Side-chain recognition between a minibinder and a Streptomyces glyoxalase

A protein surface made of β-strands and loops poses a mixed chemical problem. Backbone groups need hydrogen-bond partners if they lose contact with water, nonpolar patches need a cover of matching shape, and charged side chains can attract or repel whatever approaches. The site considered here, on a glyoxalase from Streptomyces, presents all three to an 83-residue minibinder.

Target sequence: MEIKAFIIDAVDPEPVAAFWSELLDWPVAGRTGPYIWLRRENGTVLGIQRVDERKTVKNRMHLDLAASDFAAEQRRVEALGGRRLEGYDDGGFLVMADPEGNEFCIIPDEPFDLDDEGRTNYQS

Starting binder sequence: SAVLREDISSEKLSEGVYEVRIDLYLPPDVSEKDAGFLLFDALDEFLAARGISDYKAREIEADLEPREDDLYAMNVFEVDVNQ

The two are predicted to dock like this:
């Protein structure tokens, strides 16, 4: 079994697809029925699915997007029709929302290193 | 695969940029989600057969039409192979 896509629901899928397409630099690569498909190349797919119901509660799943310049990326998100969420971010990352309030995070663009914690005086 | 009939045509627009039209005729019970993935599979296979494995594709035109005996699915892709 493999992950073929991640799906984000939207009442108005065209503006939401445009937001994610610009933010990720992934083209709108297809449309079928209620689905607008974003695809970076021949790889992972992000789908924007038209739904009738509005978002009423916090999502229980979100994307983490790595960036080196949080202030610049926040301005870009806002220019694209998203926003920063207050009351969620308390250091080291930003909590953002797309045009319909779907949450995601901007996190540090740092390589994962197996000895980050080990540099605190232990070897394994 | 579930594809009953497949028609693919292409045109070079400029250096490294192509227009690829894919028409799929699918069993009528194929979902709208699976139709999307089948269009991507057809594009990837068409380009791979021509030695193209890295590209960016955007949809220019799309159609999905349930019909009596099949599901018609179509995309026109603008394909950029300049990576």
């Amino acid at each position: 079994m493999e992950i073929k896509a991640f799906i984000i629901d939207a009442v108005d899928p065209e503006p939401v697809a445009a937001f994610w397409s610009e933010l990720l630099d992934w083209p709108v690569a297809g449309r079928t029925g209620p689905y607008i498909w974003l695809r970076r190349e021949n790889g992972t797919v992000l789908g924007i699915q038209r739904v009738d119901e509005r978002k009423t509660v916090k999502n229980r799943m979100h994307l983490d997007l790595a960036a080196s310049d949080f202030a610049a990326e926040q301005r870009r998100v806002e220019a694209l029709g998203g926003r920063r969420l207050e009351g969620y971010d308390d250091g080291g990352f930003l909590v953002m929302a797309d045009p319909e309030g779907n949450e995601f995070c901007i996190i540090p663009d740092e390589p994962f290193d197996l000895d980050d914690e080990g540099r605190t005086n232990y070897q394994s | 695969s579930a594809v009953l009939r497949e028609d693919i045509s292409s045109e070079k627009l400029s250096e490294g940029v192509y227009e690829v039209r894919i028409d799929l005729y699918l069993p009528p019970d194929v979902s709208e989600k699976d139709a999307g993935f089948l269009l991507f599979d057809a594009l990837d296979e068409f380009l791979a057969a021509r030695g193209i494995s890295d590209y960016k594709a955007r949809e220019i035109e799309a159609d999905l039409e349930p019909r009596e005996d099949d599901l018609y699915a179509m995309n026109v892709f603008e394909v950029d192979v300049n990576q």

Every complex described is a computed model, and every binding outcome is a prediction drawn from such models rather than a measurement.

The starting binder meets the target mainly through its first helix, its third strand and the loop leading into that strand. The helix faces the target's Tyr35, Trp37 and Arg39, the strand runs alongside target residues Pro27 to Thr32, and the loop lies near the target's Glu41 and Asn42. Each mutant is made from the best design so far, called the reference, and compared with it. All mutations are in the binder.

1. The mutant with phenylalanine in place of Leu64 looks, by prediction, like a worse binder than the reference. Leu64, in the third strand, rests against the target's Thr32. The mutant cannot be placed on the target with confidence, so its contacts are unknown, but a rigid aromatic ring may fit this spot less well than the smaller leucine.

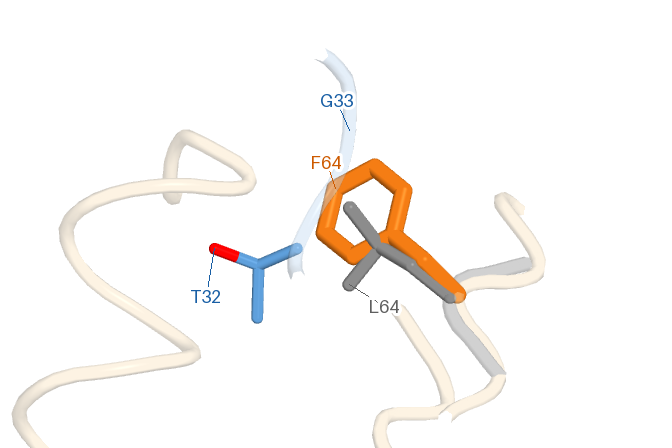
Phenylalanine (orange) in place of Leu64 (gray), laid onto the reference pose, with target residues Thr32 and Gly33 in blue. Dashes in these pictures mark polar contacts in a single prediction; the text follows the consensus of the predictions, so the two can differ.

2. For glutamate in place of Arg58, the prediction in short is no change in binding. This third-strand arginine only grazes the target's Pro27, Val28 and Ala29, while the glutamate settles against Pro27. Tolerance of a full charge reversal suggests that charge matters little at this position. The reference keeps its arginine.

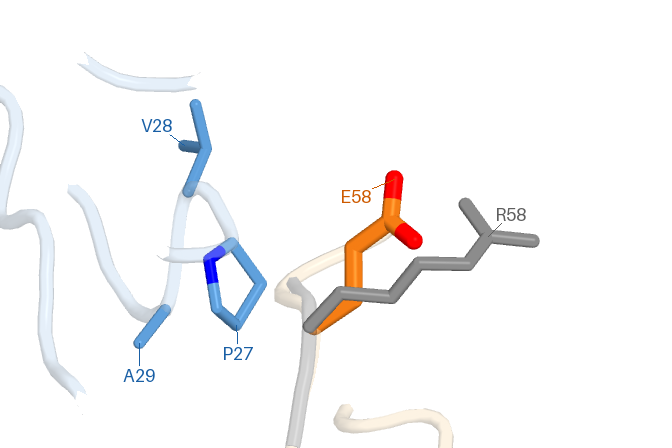
Glutamate in place of Arg58, with target residues Pro27, Val28 and Ala29.

3. Modeling suggests that alanine in place of Phe40, together with phenylalanine in place of Gln83, greatly loosens binding. Phe40 extends from the helix to the target's Ala29, Trp37, Arg39 and Val45, and the terminal Gln83 hydrogen-bonds to the target's Glu41. No reliable arrangement emerges for the mutant. Removing a well-surrounded aromatic ring is a plausible cause, although its effect cannot be separated from that of losing the glutamine.

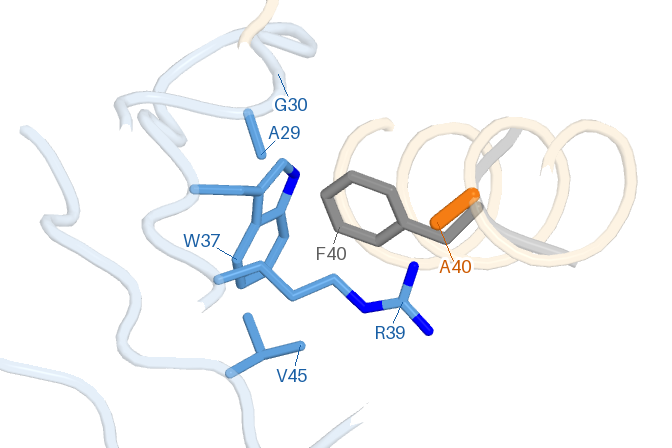
Alanine in place of Phe40, laid onto the reference pose, with target residues Ala29, Gly30, Trp37, Arg39 and Val45.

4. With tryptophan in place of Tyr55, predicted binding weakens sharply. The tyrosine sits in the loop before the third strand and lies against the target's Asn42. Tryptophan is also aromatic, but it is larger and lacks the hydroxyl group. Either difference could matter, and the mutant's placement is too uncertain to tell which.

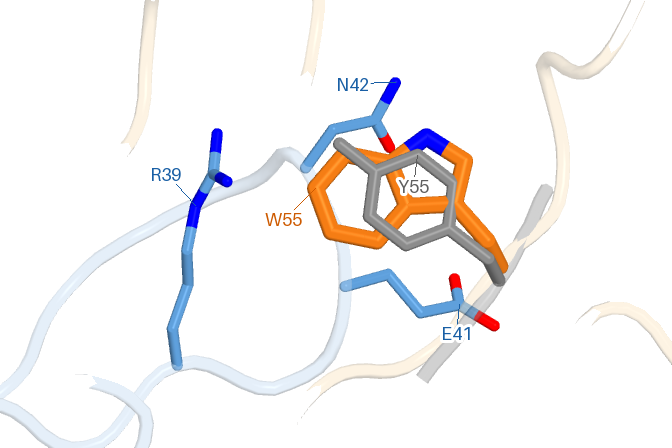
Tryptophan in place of Tyr55, superimposed on the reference pose, with target residues Arg39, Glu41 and Asn42.

5. Serine in place of Gly36 is expected to impair binding. This helix glycine makes only glancing contact with the target's Thr32 and Trp37, and the mutant yields no trustworthy complex. One reading is that the absence of a side chain lets the helix approach closely, so that a residue can matter while touching very little.

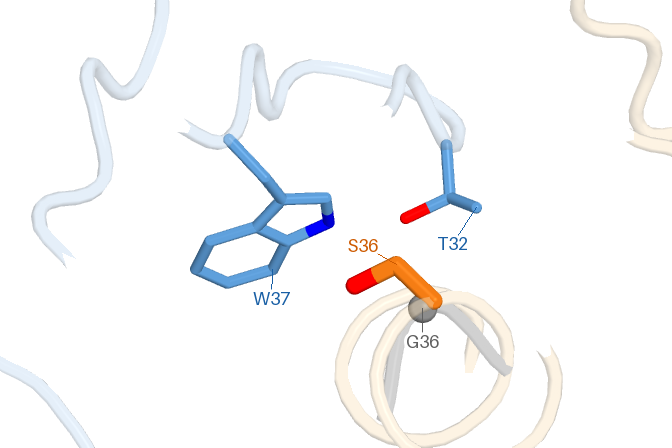
Serine in place of Gly36, laid onto the reference pose, with target residues Thr32 and Trp37.

6. When the mutant with glutamate in place of Asp44 and lysine in place of Ala57 is set against the reference, its computed binding is far inferior. Asp44, on the helix, forms a salt bridge with the target's Arg39, while Ala57, on the third strand, brushes the target's Pro27 and Ala29. The new contacts cannot be assigned reliably. A longer acid might misalign the salt bridge, or lysine might bring unwelcome bulk and positive charge near Arg39.

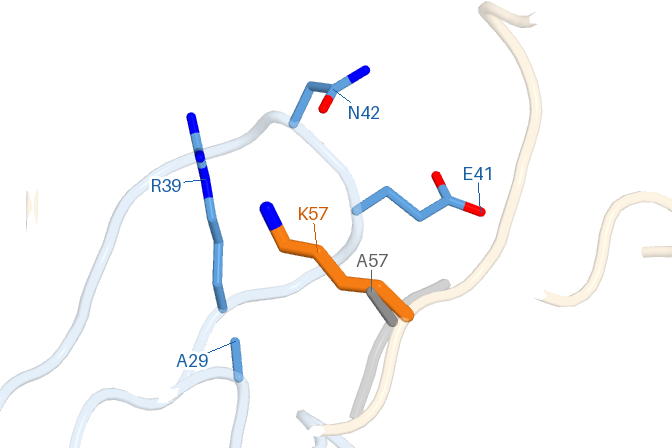
Lysine in place of Ala57, with target residues Ala29, Arg39, Glu41 and Asn42.

7. The mutant with valine in place of Glu59 looks like a far better binder in the model. The glutamate, in the third strand, shares a backbone hydrogen bond with the target's Val28, lies over Ala29 and Gly30, and forms a salt bridge with Arg31. Valine gives up the salt bridge, keeps the hydrogen bond and covers the whole stretch from Val28 to Arg31. In addition, the binder's Phe40 now reaches the target's Gly30, and the binder's Asn75 hydrogen-bonds to the backbone of Arg31. A β-branched residue favors strand geometry, and the closer fit seems to outweigh the lost charge pair. This mutant becomes the reference.

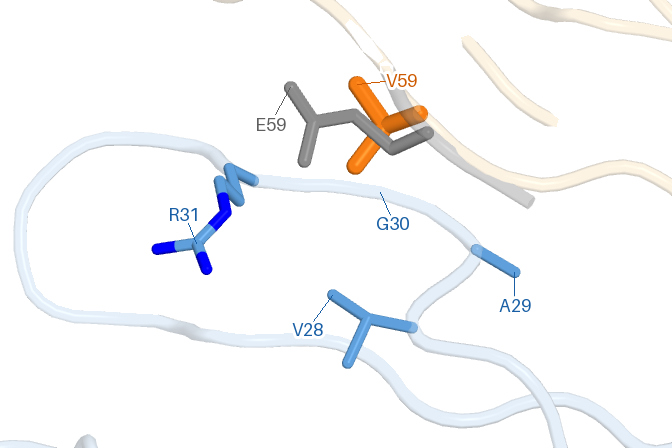
Valine in place of Glu59, with target residues Val28 to Arg31.

8. For methionine in place of Val59, the forecast is much worse binding. The backbone hydrogen bond to the target's Val28 survives, as does contact with Ala29 to Arg31, but packing against Val28 is lost. The binder's Phe40 also parts from the target's Gly30, and its Ala62 and Asn75 from Arg31, while its Arg58 gains contact with the target's Pro27. Nonpolar character alone is apparently insufficient, and the longer chain may unsettle neighboring contacts.

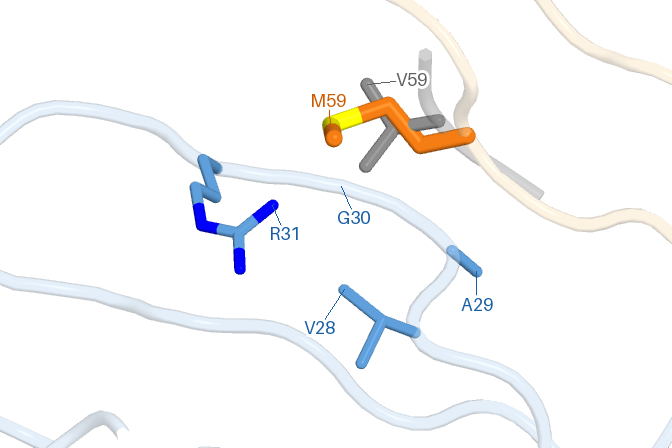
Methionine in place of Val59, with target residues Val28 to Arg31.

9. The modeled complex suggests that alanine in place of Glu32 tightens binding. This helix glutamate makes a backbone hydrogen bond to the target's Thr32 and lies against Gly33, Pro34 and Tyr35. Alanine retains only the hydrogen bond and the Tyr35 contact, so added contacts do not explain the gain. It may come from alanine's preference for helices, or from removing a charge beside a fairly nonpolar patch. Ala32 joins Val59 in the reference.

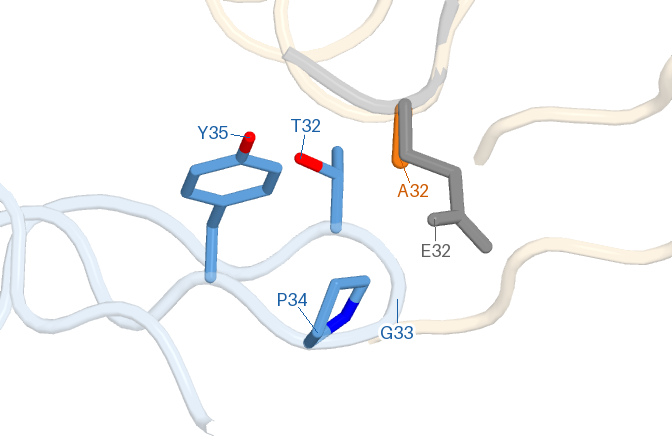
Alanine in place of Glu32, with target residues Thr32, Gly33, Pro34 and Tyr35.

10. With serine in place of Val59, modeled binding weakens. Serine preserves the backbone hydrogen bond to the target's Val28 and still meets Ala29 and Gly30, but it no longer packs against Val28 or Arg31. The small polar side chain probably covers too little of the target strand.

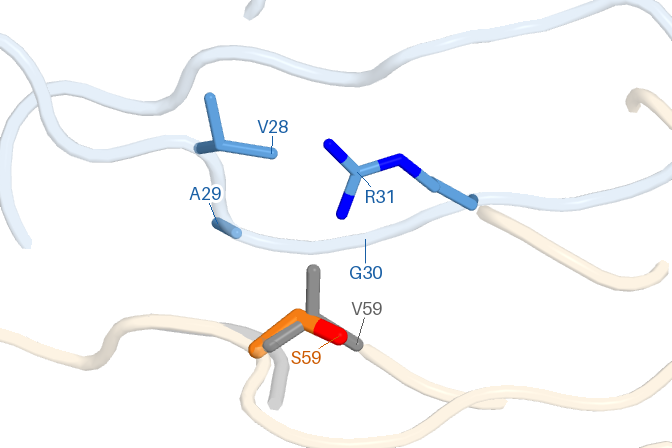
Serine in place of Val59, with target residues Val28 to Arg31.

11. Methionine in place of Lys33, combined with glutamine in place of Asn75, is predicted to impair binding severely. Lys33 stretches from the helix along the target's Tyr35 and Trp37, and Asn75, in the fourth strand, hydrogen-bonds to the backbone of the target's Arg31. The mutant has no well-defined binding geometry. Glutamine's extra methylene could spoil that bond, but the loss of the lysine may also contribute.

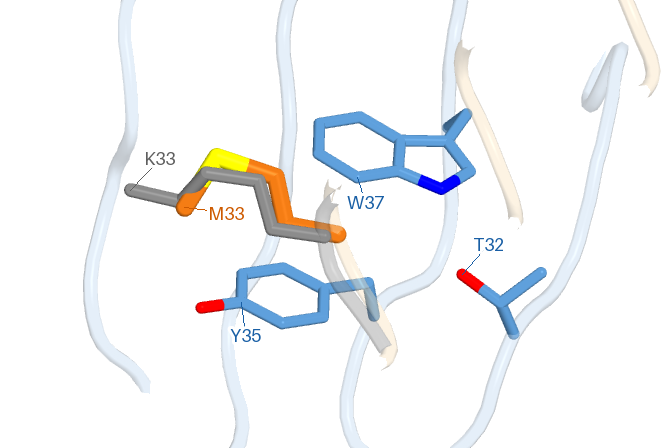
Methionine in place of Lys33, superimposed on the reference pose, with target residues Thr32, Tyr35 and Trp37.

12. Compared with the reference, the mutant with tyrosine in place of both Ala32 and Val59 has far inferior predicted binding. Both positions keep their backbone hydrogen bonds. Tyr32 adds contact with the target's Pro34, while Tyr59 loses the target's Ala29 but still touches Val28, Gly30 and Arg31. These modest changes hardly account for so large a decline, though either ring may be too bulky for a close fit.

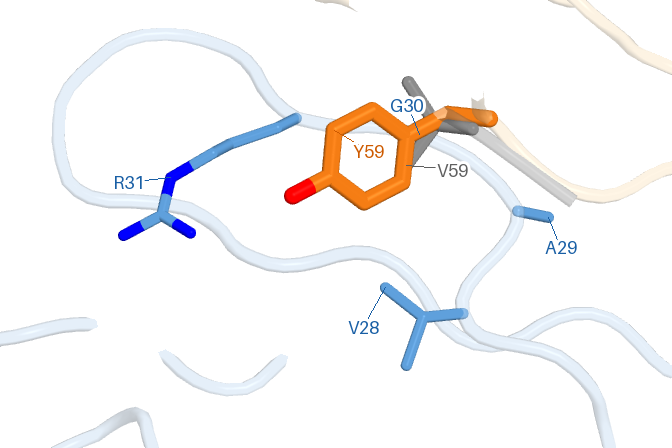
Tyrosine in place of Val59, with target residues Val28 to Arg31.

13. The mutant with glutamine in place of Lys33 looks like neither a better nor a worse binder in the model. Glutamine lies along the target's Tyr35 and Trp37 as lysine does, which suggests that covering these rings does not require a positive charge. The reference retains lysine.

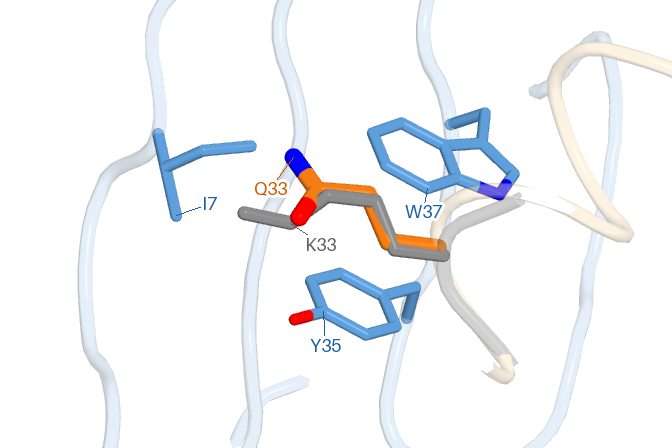
Glutamine in place of Lys33, with target residues Ile7, Tyr35 and Trp37.

14. For isoleucine in place of Phe37, the computed verdict is much worse binding. The binder's Phe37 projects from the helix onto the target's Lys4, Ala5 and Trp37, whereas isoleucine manages only a faint contact with Lys4. Although also hydrophobic, the shorter, branched side chain seems to lack the reach and flat face that this patch needs.

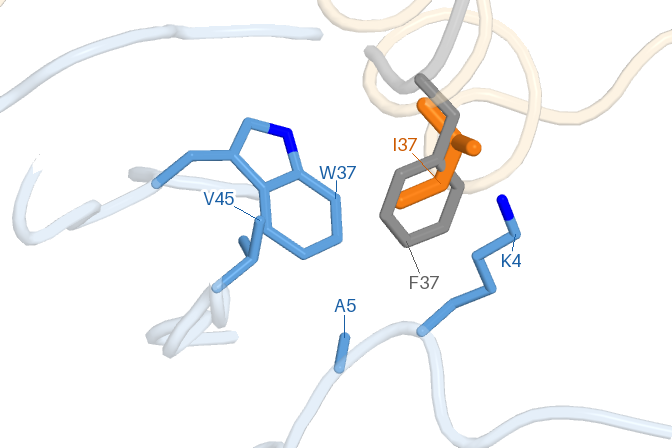
Isoleucine in place of Phe37, with target residues Lys4, Ala5, Trp37 and Val45.

15. The model indicates that glutamate in place of Ala62 loosens binding greatly. Both residues, at this third-strand position, rest against the target's Arg31, and no salt bridge appears despite the opposite charges. The contacts therefore leave the result unexplained. One possibility is that the carboxylate loses some water without gaining a well-placed partner.

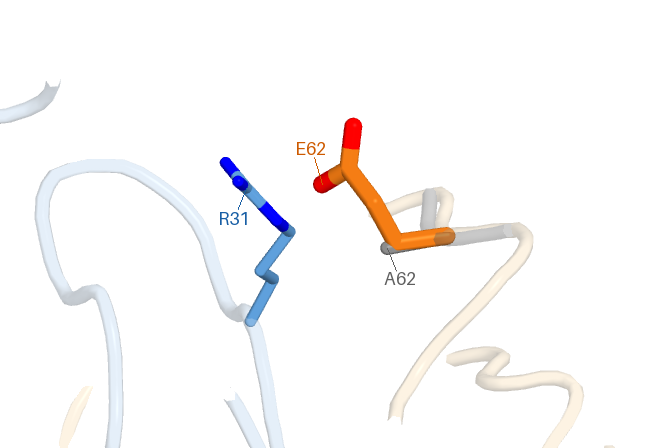
Glutamate in place of Ala62, with target residue Arg31.

16. With methionine in place of Asn75, predicted binding falls steeply. Methionine touches the target's Gly30 and Arg31 but cannot reproduce asparagine's hydrogen bond to the Arg31 backbone. The binder's Phe40 also loses Gly30, and its Val59 loses Arg31. The short amide plausibly satisfies a backbone group while leaving room for its neighbors to pack.

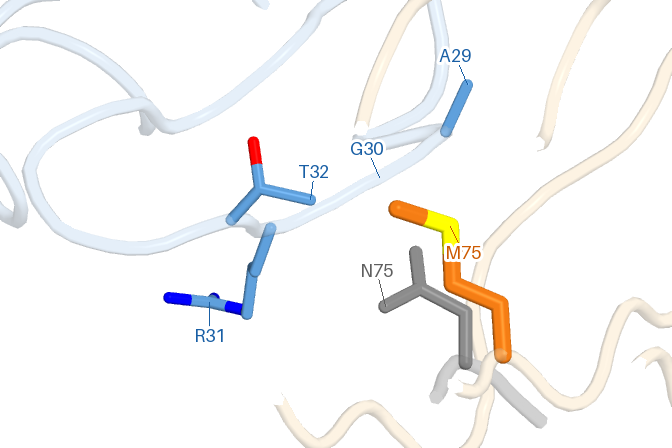
Methionine in place of Asn75, with target residues Ala29 to Thr32.

17. Serine in place of Asp54, together with arginine in place of Lys56, is expected to improve binding. In the loop, Asp54 holds a negative charge near the target's Glu41, and serine replaces that pairing with a hydrogen bond. On the third strand, Lys56 rests against the target's Pro27, whereas arginine engages the target's Asp25 through a salt bridge and a hydrogen bond to its backbone. These gains appear to outweigh the new arginine's proximity to the target's Arg40, though neither mutation can be credited alone. Both enter the reference.

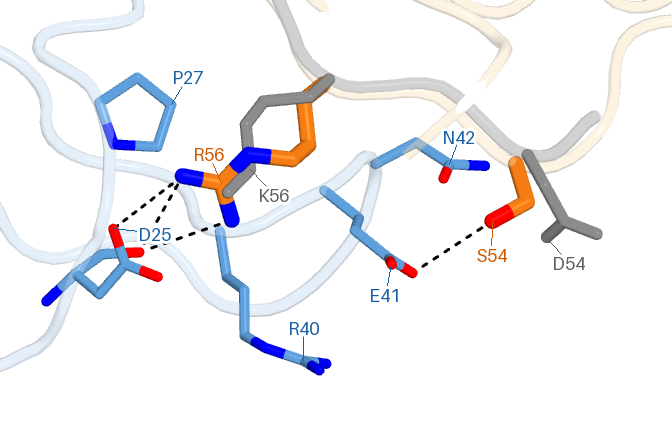
Serine in place of Asp54 and arginine in place of Lys56, with target residues Asp25, Pro27, Arg40, Glu41 and Asn42.

18. Set against the reference, the mutant with methionine in place of Gly36 and arginine in place of Pro66 shows inferior computed binding. Where glycine scarcely meets the target, methionine contacts its Gly30, Arg31, Thr32 and Trp37, and the binder's Ala32 gains packing against Thr32. Position 66, in the third strand, makes no lasting target contact with either residue. The added contacts may reflect crowding, or losing the proline may affect the binder's own conformation.

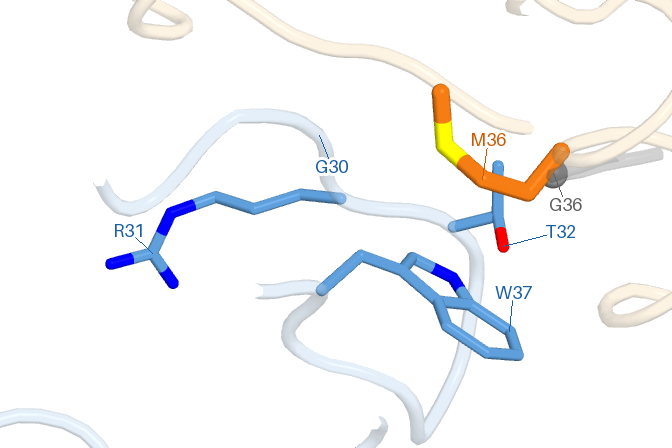
Methionine in place of Gly36, with target residues Gly30, Arg31, Thr32 and Trp37.

19. The mutant with isoleucine in place of Ala32 and histidine in place of Ser54 looks, by prediction, like a far worse binder. Isoleucine keeps alanine's contacts and adds packing against the target's Thr32 and Pro34. Histidine loses the hydrogen bond to the target's Glu41 and only skims that residue and Asn42. The lost bond, the β-branched bulk in the helix, or both could be responsible.

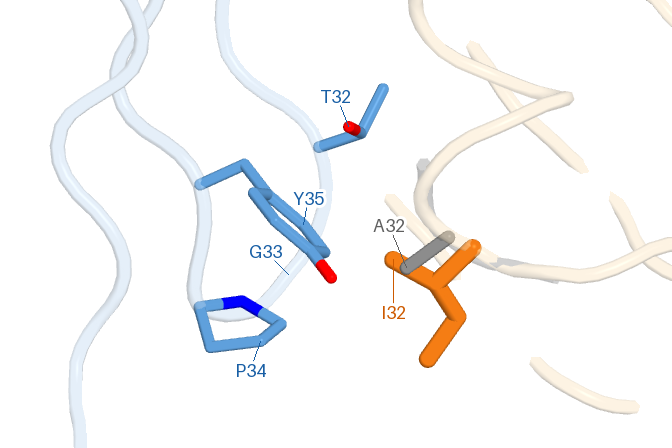
Isoleucine in place of Ala32, with target residues Thr32, Gly33, Pro34 and Tyr35.

The best design overall is mutant 17, which differs from the start by Ala32, Ser54, Arg56 and Val59. Its predicted binding is far better than that of the starting design, and its interface is modeled with confidence.

Final binder sequence: SAVLREDISSEKLSEGVYEVRIDLYLPPDVSAKDAGFLLFDALDEFLAARGISSYRARVIEADLEPREDDLYAMNVFEVDVNQ

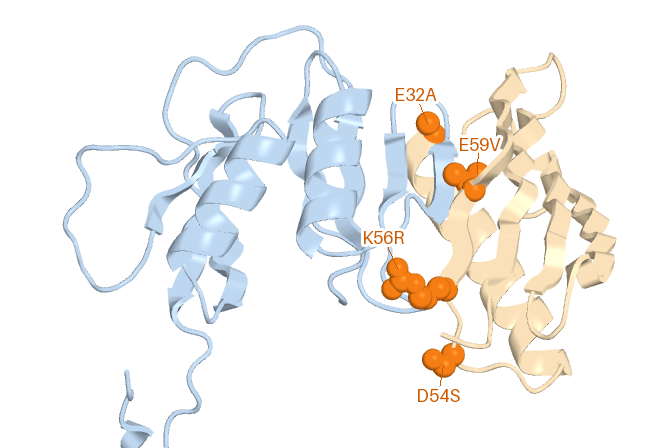
The whole final complex, with the target in pale blue, the binder in pale orange and the side chains that differ from the start as orange spheres.

Against this target, the predictions favor a helix that combines aromatic anchors with small neighbors. The binder's Phe37 and Phe40 both meet the target's Trp37, with the case for a ring clearest at position 37, where it is changed alone. Alanine is preferred at binder position 32 and glycine at 36, while either lysine or glutamine serves at 33. Along the target's Val28 to Thr32, the models favor a close fit from the binder's strands: a compact, β-branched valine at 59, a small alanine at 62, leucine at 64, and asparagine at 75 to hydrogen-bond with the target backbone.

Around this core, the favored design matches the target's polar groups. The binder's Asp44 and Tyr55 engage the target's Arg39, its Ser53 and Ser54 hydrogen-bond to the target's Asn42 and Glu41 respectively, and its Arg56 pairs with the target's Asp25. The predictions argue against enlarging binder positions 36, 55, 59, 62, 64 or 75 in the ways tried, against shrinking 59 to serine and, more tentatively, against placing an acid beside the target's Glu41. They favor side chains that fit the available space over those that merely add contacts or offer an opposite charge.